# Fitting a helical minibinder to a fungal thiamine pyrophosphokinase

An aspartate, flanked by a valine and a histidine, sits at the start of a helix in fungal thiamine pyrophosphokinase. This helix and the nearby loops form our target site, and a 92-residue minibinder lays two helices across it.

The target sequence: MTTTLSPLPFLRSPSSTGHKPNPATTGLVILNTPIPAGDILQHIWQHSSFHICADGGANRLHDFDPSLTPSLIHGDLDSLRPDVRDFYTRKGVDVSLNDDQYSTDLAKCVGQTLRALPGATDVVVLGSLGGRVDHGLGLVSELGREALRRAPVRLWLVSEQSISFVLLKGKTGIEVPLAEGLSTQNVGIMPAYGLAHITIEGFEWDVQDWEMEMGGQVSSSNHLKRDMVTVETDKEVLFTVERRQH

The starting binder: SVEEYLEELDKEFNKALKELYRESSPLYEQMEQVRQQIRQAEAAGDEARAEQLRKQLQQLMKQYFKVIRKYFKIFAPFNKKFAEGYAELRAQ

This is the structural model for those sequences.
Amino acid sequence: MTTTLSPLPFLRSPSSTGHKPNPATTGLVILNTPIPAGDILQHIWQHSSFHICADGGANRLHDFDPSLTPSLIHGDLDSLRPDVRDFYTRKGVDVSLNDDQYSTDLAKCVGQTLRALPGATDVVVLGSLGGRVDHGLGLVSELGREALRRAPVRLWLVSEQSISFVLLKGKTGIEVPLAEGLSTQNVGIMPAYGLAHITIEGFEWDVQDWEMEMGGQVSSSNHLKRDMVTVETDKEVLFTVERRQH
Amino acid sequence: SVEEYLEELDKEFNKALKELYRESSPLYEQMEQVRQQIRQAEAAGDEARAEQLRKQLQQLMKQYFKVIRKYFKIFAPFNKKFAEGYAELRAQ
Repeated sequence: MTTTLSPLPFLRSPSSTGHKPNPATTGLVILNTPIPAGDILQHIWQHSSFHICADGGANRLHDFDPSLTPSLIHGDLDSLRPDVRDFYTRKGVDVSLNDDQYSTDLAKCVGQTLRALPGATDVVVLGSLGGRVDHGLGLVSELGREALRRAPVRLWLVSEQSISFVLLKGKTGIEVPLAEGLSTQNVGIMPAYGLAHITIEGFEWDVQDWEMEMGGQVSSSNHLKRDMVTVETDKEVLFTVERRQH
Repeated sequence: SVEEYLEELDKEFNKALKELYRESSPLYEQMEQVRQQIRQAEAAGDEARAEQLRKQLQQLMKQYFKVIRKYFKIFAPFNKKFAEGYAELRAQ
């Protein structure tokens, strides 16, 4: 049986006629990285019912759109500005300390989201893969761990230029309708978690039992040729879809 | 127990990540400072200084990407252990 993943519904406008996620089973984690310009935050916000800021992520939300009120601000609180803390606590937002030095902001906030939404099917993570390479690699590595830890809950990393998610071992169908204008045809399949062999169909460069590893061959610049494509893999891989900029 | 193993593995992973950030962050900060100095030299028309700074930036980048390569060497083994451990936990 093939699992089907659909990254675009979380990005859809409220007025879209396309399928939309169930907000009651979708959480949003806002990391301490720049928030993408435009309406993408508000669209994801409306498709989710629990909104958590990781520490200084609350600064990002406040500076971007102070009319949006998160459900929780959580973390070691080192980077949370006092004025932002005061602003949200006056609005009734809980600010909870978790100073566990052996856990990360992402792990802490995904955990809190799943406690708040025990029936959660999806967690959208707003976090940058741009800018500092070391931070991006760390985030990709954590995403792999969280995808394994939280399965079958799906984790969607939304960045300025992409939406990225982990493909688990096996065969996965991926639905990316190009006509909606939310994405380009540009996709990447990255062996971020070790040596992988993939078989893919529906791409410009389809391959069969094709070995990938970082520092070797990778499918980092492939193109969708169909709205529904498949990836079969013997190892977790990172799938990245380029967001269309308007 | 598998649960205890995975908890300890998670702590080791997060510690490794913090140590890599401690190594890479000063290099990144130095690179950003040199990039700013290059922009200032270019704005002033001081091409000799700009070229010297570009050579300095190149050396910092080499050091930085040596650290970045450690990320790949470290994190793949952790992922393998996580995948095995969570598969075992779910089989119980």

All structures and effects here come from computation, with none measured in an experiment. Each mutant is built on the best design so far and compared with it. Substitutions always refer to the binder.

## The target's Asp134 and Tyr102

What happens with Y21E and I68V, given that the binder's Tyr21 rests on the target's Asp134 and His135, and its Ile68 on Val133 and Asp134? The mutant ranks far worse, and the model cannot place it reliably. A carboxylate near Asp134 may be repelled, and valine offers less packing surface, but either could be responsible.

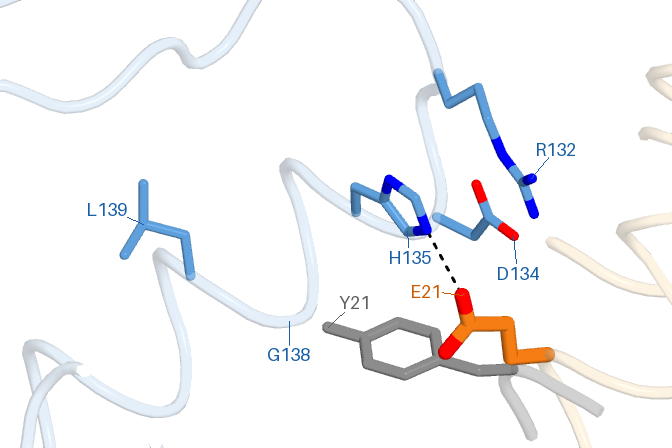
Y21E near the target's Asp134 and His135, with the old side chain gray, the new one orange and target residues blue. Dashes in these pictures mark polar contacts in a single prediction; a bond that most other predictions lack is treated as absent in the text.

How does N14Q fare, when the binder's Asn14 touches the target's Tyr102 and Thr104 and hydrogen-bonds to Arg145 and the Tyr102 backbone? It is predicted to destabilize the complex. Glutamine lies against target residues 102 to 104 but makes neither hydrogen bond, probably because its amide reaches too far.

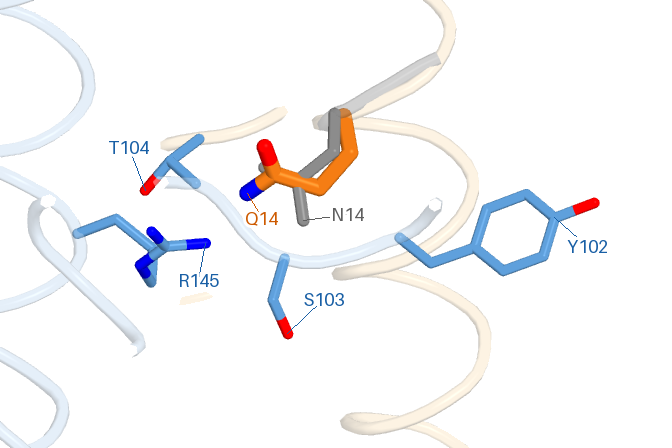
N14Q with the target's Tyr102, Ser103, Thr104 and Arg145.

What about K11A with Y86W, where the binder's Lys11 leans on the target's Tyr102, and its Tyr86 on Leu148 and Arg149? The modelled interface deteriorates sharply. Both new residues keep the same partners, so the contacts leave the drop unexplained.

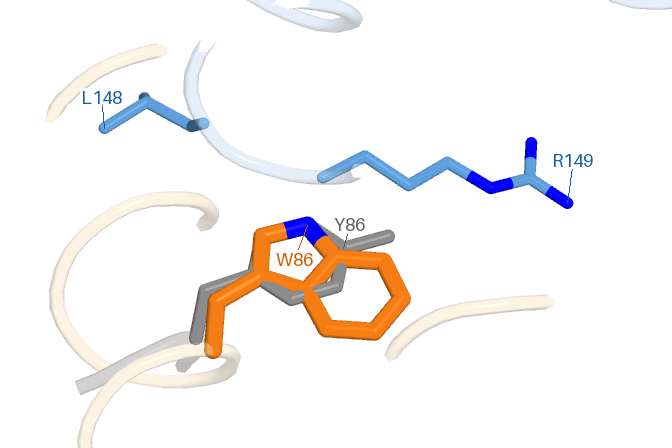
Y86W beside the target's Leu148 and Arg149.

## The edges of the binding face

The binder's Leu20 has no lasting target contact, and its Ala76 only grazes the target's Tyr193 and Gly194, so what do L20F and A76S do? The pair comes out ahead in the prediction and is carried forward. Phe20 reaches the target's Asp134, while Ser76 stays peripheral. The larger ring may add useful packing, though neither substitution is tested alone.

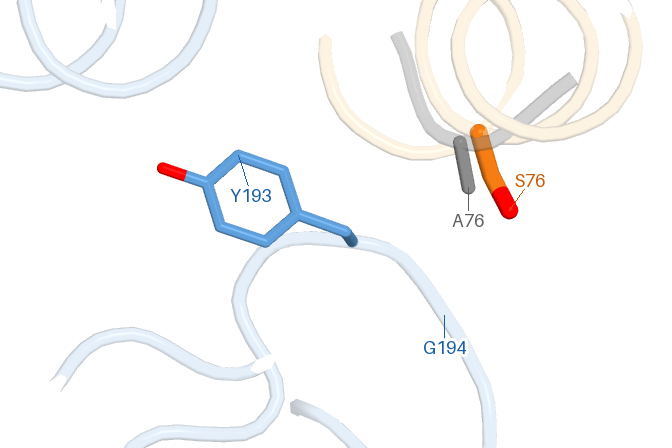
A76S near the target's Tyr193 and Gly194.

And K80E, at a binder lysine that just brushes the target's Lys235? This substitution is predicted to stabilize the complex, and it stays. Glu80 forms a salt bridge with Lys235, plausibly turning repulsion into attraction. Elsewhere, the binder's Phe20 gains contact with the target's Leu137, while its Ile68 and Tyr71 let go of that leucine.

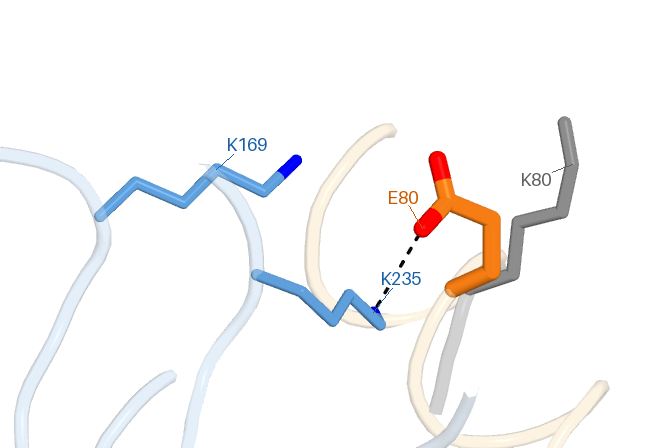
K80E with the target's Lys169 and Lys235.

## Around the target's Tyr193 and Lys235

What follows from S25T and N79E, when the binder's Ser25 hydrogen-bonds to the target's Arg132, and its Asn79 sits against Tyr193 and hydrogen-bonds to Lys235? The mutant is far inferior by the score. Thr25 keeps its bond and adds packing, but Glu79 loses the link to Lys235. The binder's Phe65 and Phe72 also lose contacts, hinting at a wider shift.

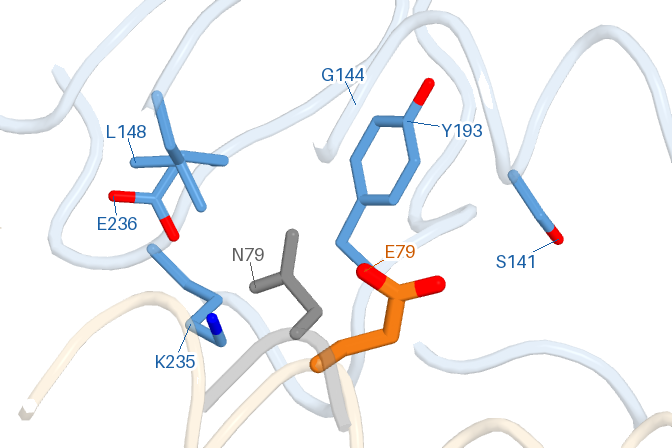
N79E among the target's Tyr193, Lys235 and Glu236.

How does N79E do alone, replacing that same contact with the target's Tyr193 and Lys235? It too ranks far worse. Glu79 touches the target's Gly144 and Tyr193 without bonding to Lys235. In this setting, the charge seems to lack a partner.

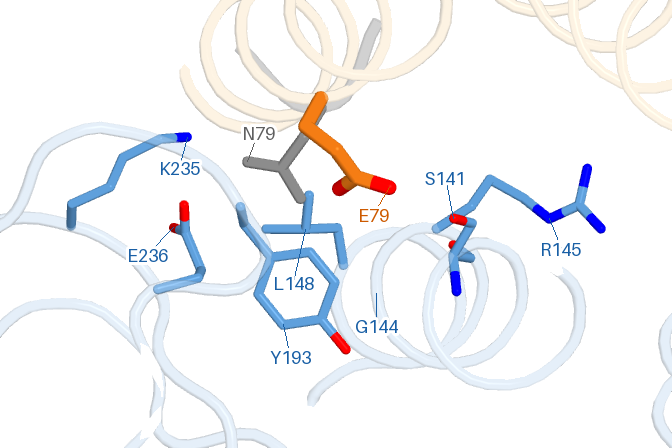
N79E with the target's Gly144, Tyr193 and Lys235.

What if N79E is joined by F72Y, at a binder ring that nestles against the target's Leu137, Ala192 and Met214? The mutant falls far behind in the prediction. Glu79 again misses Lys235, and Tyr72 loses Ala192. Since N79E alone does much the same, the added hydroxyl cannot be judged.

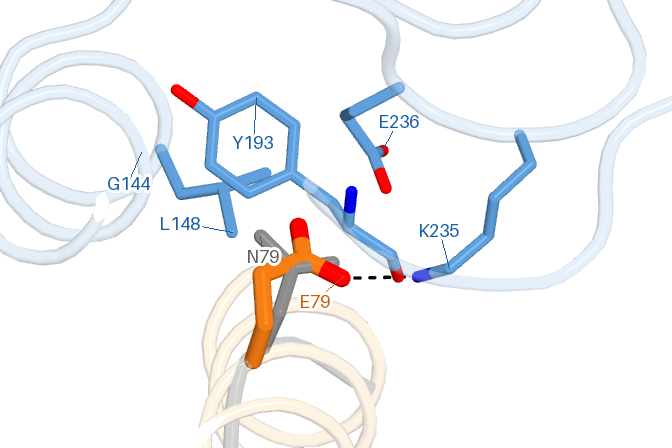
N79E near the target's Leu148, Tyr193 and Lys235.

Next, what of Y28A, which trims a binder ring lying on the target's Arg132, together with N79D at the asparagine bonded to Lys235? The modelled interface deteriorates badly. Ala28 still touches Arg132, and Asp79 forms a salt bridge with Lys235 but lies near the target's negative Glu236. Repulsion, the missing ring or both could be the cost.

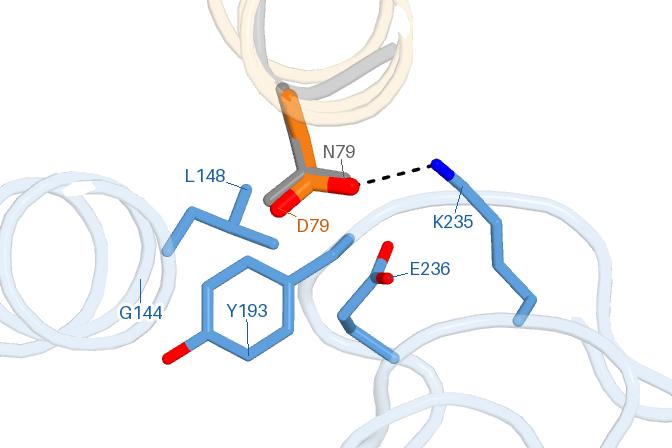
N79D beside the target's Tyr193, Lys235 and Glu236.

The binder's Phe13 covers the target's Ser141, Glu142 and Arg145, so how does F13Y fare when N79H also replaces the asparagine at Tyr193 and Lys235? The score is essentially unchanged, and the pair is not kept. Tyr13 adds hydrogen bonds to Ser141 and the Glu142 backbone, and His79 bonds to Glu236. Packing lost by the binder's Leu17, Phe20 and Phe65 may offset these gains.

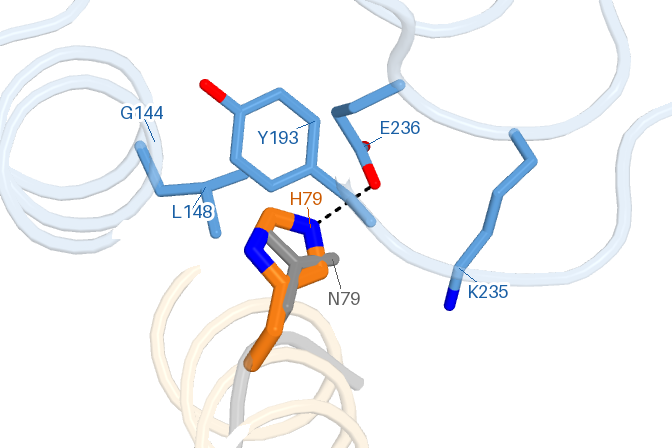
N79H with the target's Leu148, Tyr193 and Glu236.

What happens when N79E, again removing the asparagine's bond to the target's Lys235, comes with P77K, at a binder proline with no steady target contact? This mutant ranks better and becomes the best design so far. Lys77 has no steady contact either, but Glu79 now lies against the target's Leu148 and Tyr193 and forms a salt bridge with Lys235, despite nearby Glu236.

N79E alone did poorly on the same parent, so P77K makes the difference here. Proline distorts helices, and replacing it may let the second helix position the glutamate more favorably.

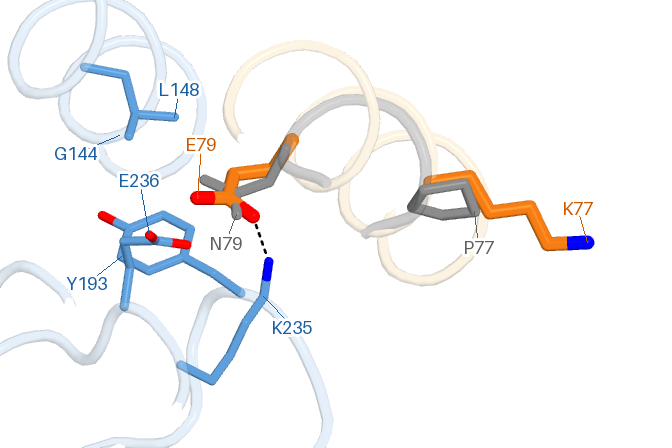
N79E and P77K, with the target's Leu148, Tyr193, Lys235 and Glu236.

How about Q59E, at a binder residue with no persistent target contact, plus E79L, which gives up that salt bridge? The prediction is about level, so the design stays as it is. Glu59 remains unengaged, and Leu79 touches the target's Gly144 and Tyr193. Nonpolar packing and relief from Glu236 may make up for the lost bridge.

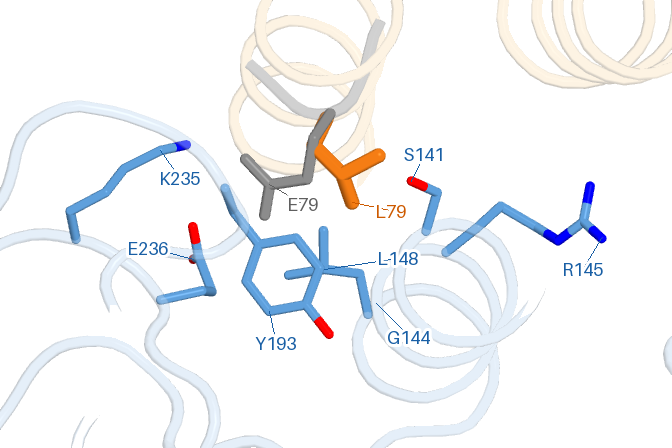
E79L near the target's Gly144, Tyr193 and Lys235.

## Along the target's helix from Asp134 to Ser141

What does F20R do to a binder position that rests on the target's Asp134 and Leu137? The mutant is far inferior by the score, with no dependable binding arrangement. Arginine might in principle pair with the aspartate, but this spot appears to prefer a nonpolar side chain.

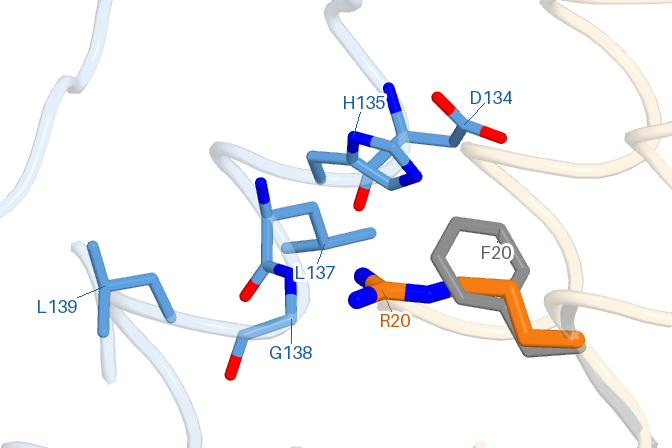
F20R laid onto the earlier design's pose, with the target's Asp134 and Leu137.

The binder's Lys18 hydrogen-bonds to the side chain and backbone of the target's Gln101, and its Tyr21 lies on His135, so what comes of K18Q with Y21N? The pair is predicted to destabilize the complex. Gln18 keeps only the backbone bond, and Asn21 hardly reaches His135. Either shortened side chain could account for the loss.

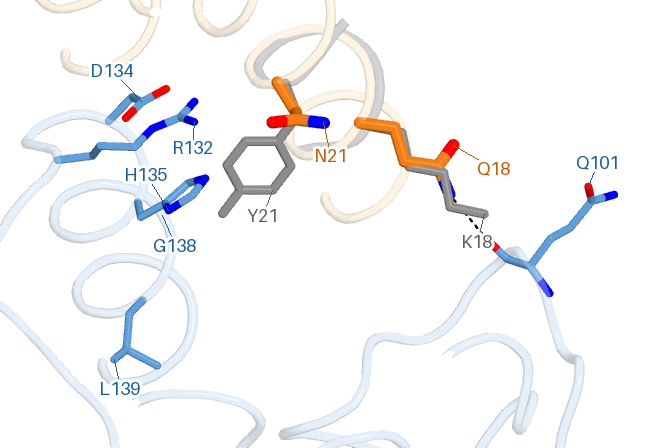
Y21N and K18Q, with the target's Gln101 and His135.

And F75Q, at a binder ring pressed against the target's Leu137 and Ser141? It ranks far worse. Gln75 trades that packing for a hydrogen bond to the backbone of the target's Ala192, and the binder's Phe13, Leu17 and Tyr64 lose contacts too. The polar bond is apparently a poor exchange for a ring covering leucine.

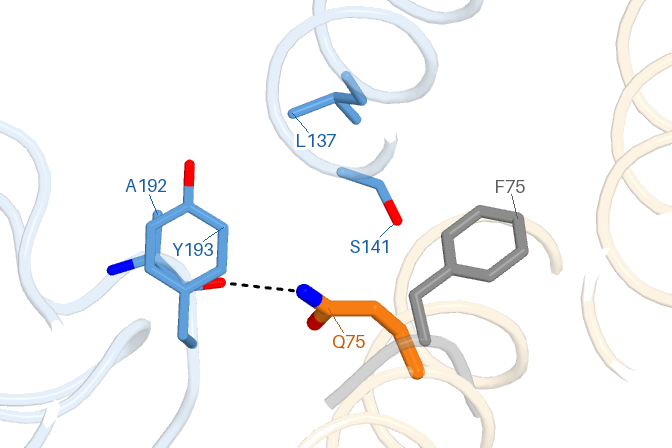
F75Q among the target's Leu137, Ser141 and Ala192.

## What this target wants

The best design overall carries L20F, A76S, P77K, N79E and K80E. It ranks far better than the start, and its interface is predicted with confidence.

Its sequence: SVEEYLEELDKEFNKALKEFYRESSPLYEQMEQVRQQIRQAEAAGDEARAEQLRKQLQQLMKQYFKVIRKYFKIFSKFEEKFAEGYAELRAQ

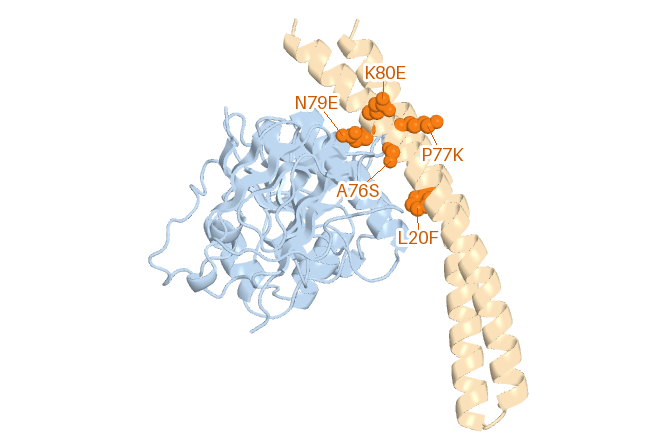
The final complex, with the target pale blue, the binder pale orange and the side chains that differ from the start as orange spheres.

The predictions favor nonpolar rings around the target's Leu137, supplied by the binder's Phe20, Phe72 and Phe75. Arginine at 20 and glutamine at 75 are choices to avoid. Tyr21 over the target's His135 also looks worth keeping, although it was only replaced alongside other substitutions.

Around this core, the model favors polar groups with the right reach. The binder's Asn14 bonds to the target's Tyr102 backbone and Arg145, which the longer glutamine fails to do. The binder's Asp10 pairs with Arg145 and Arg149, and its Ser24 and Tyr64 bond to Asp134, though these positions were never varied.

Near the target's Lys235, the predictions prefer glutamate to lysine at binder position 80, even though that salt bridge is not a steady feature of the final model. Glutamate at 79 is favored only once Pro77 is replaced, and a mutant with leucine there does about as well. Avoid adding an acid at 79 while the proline remains, and judge each new polar bond against the packing it costs.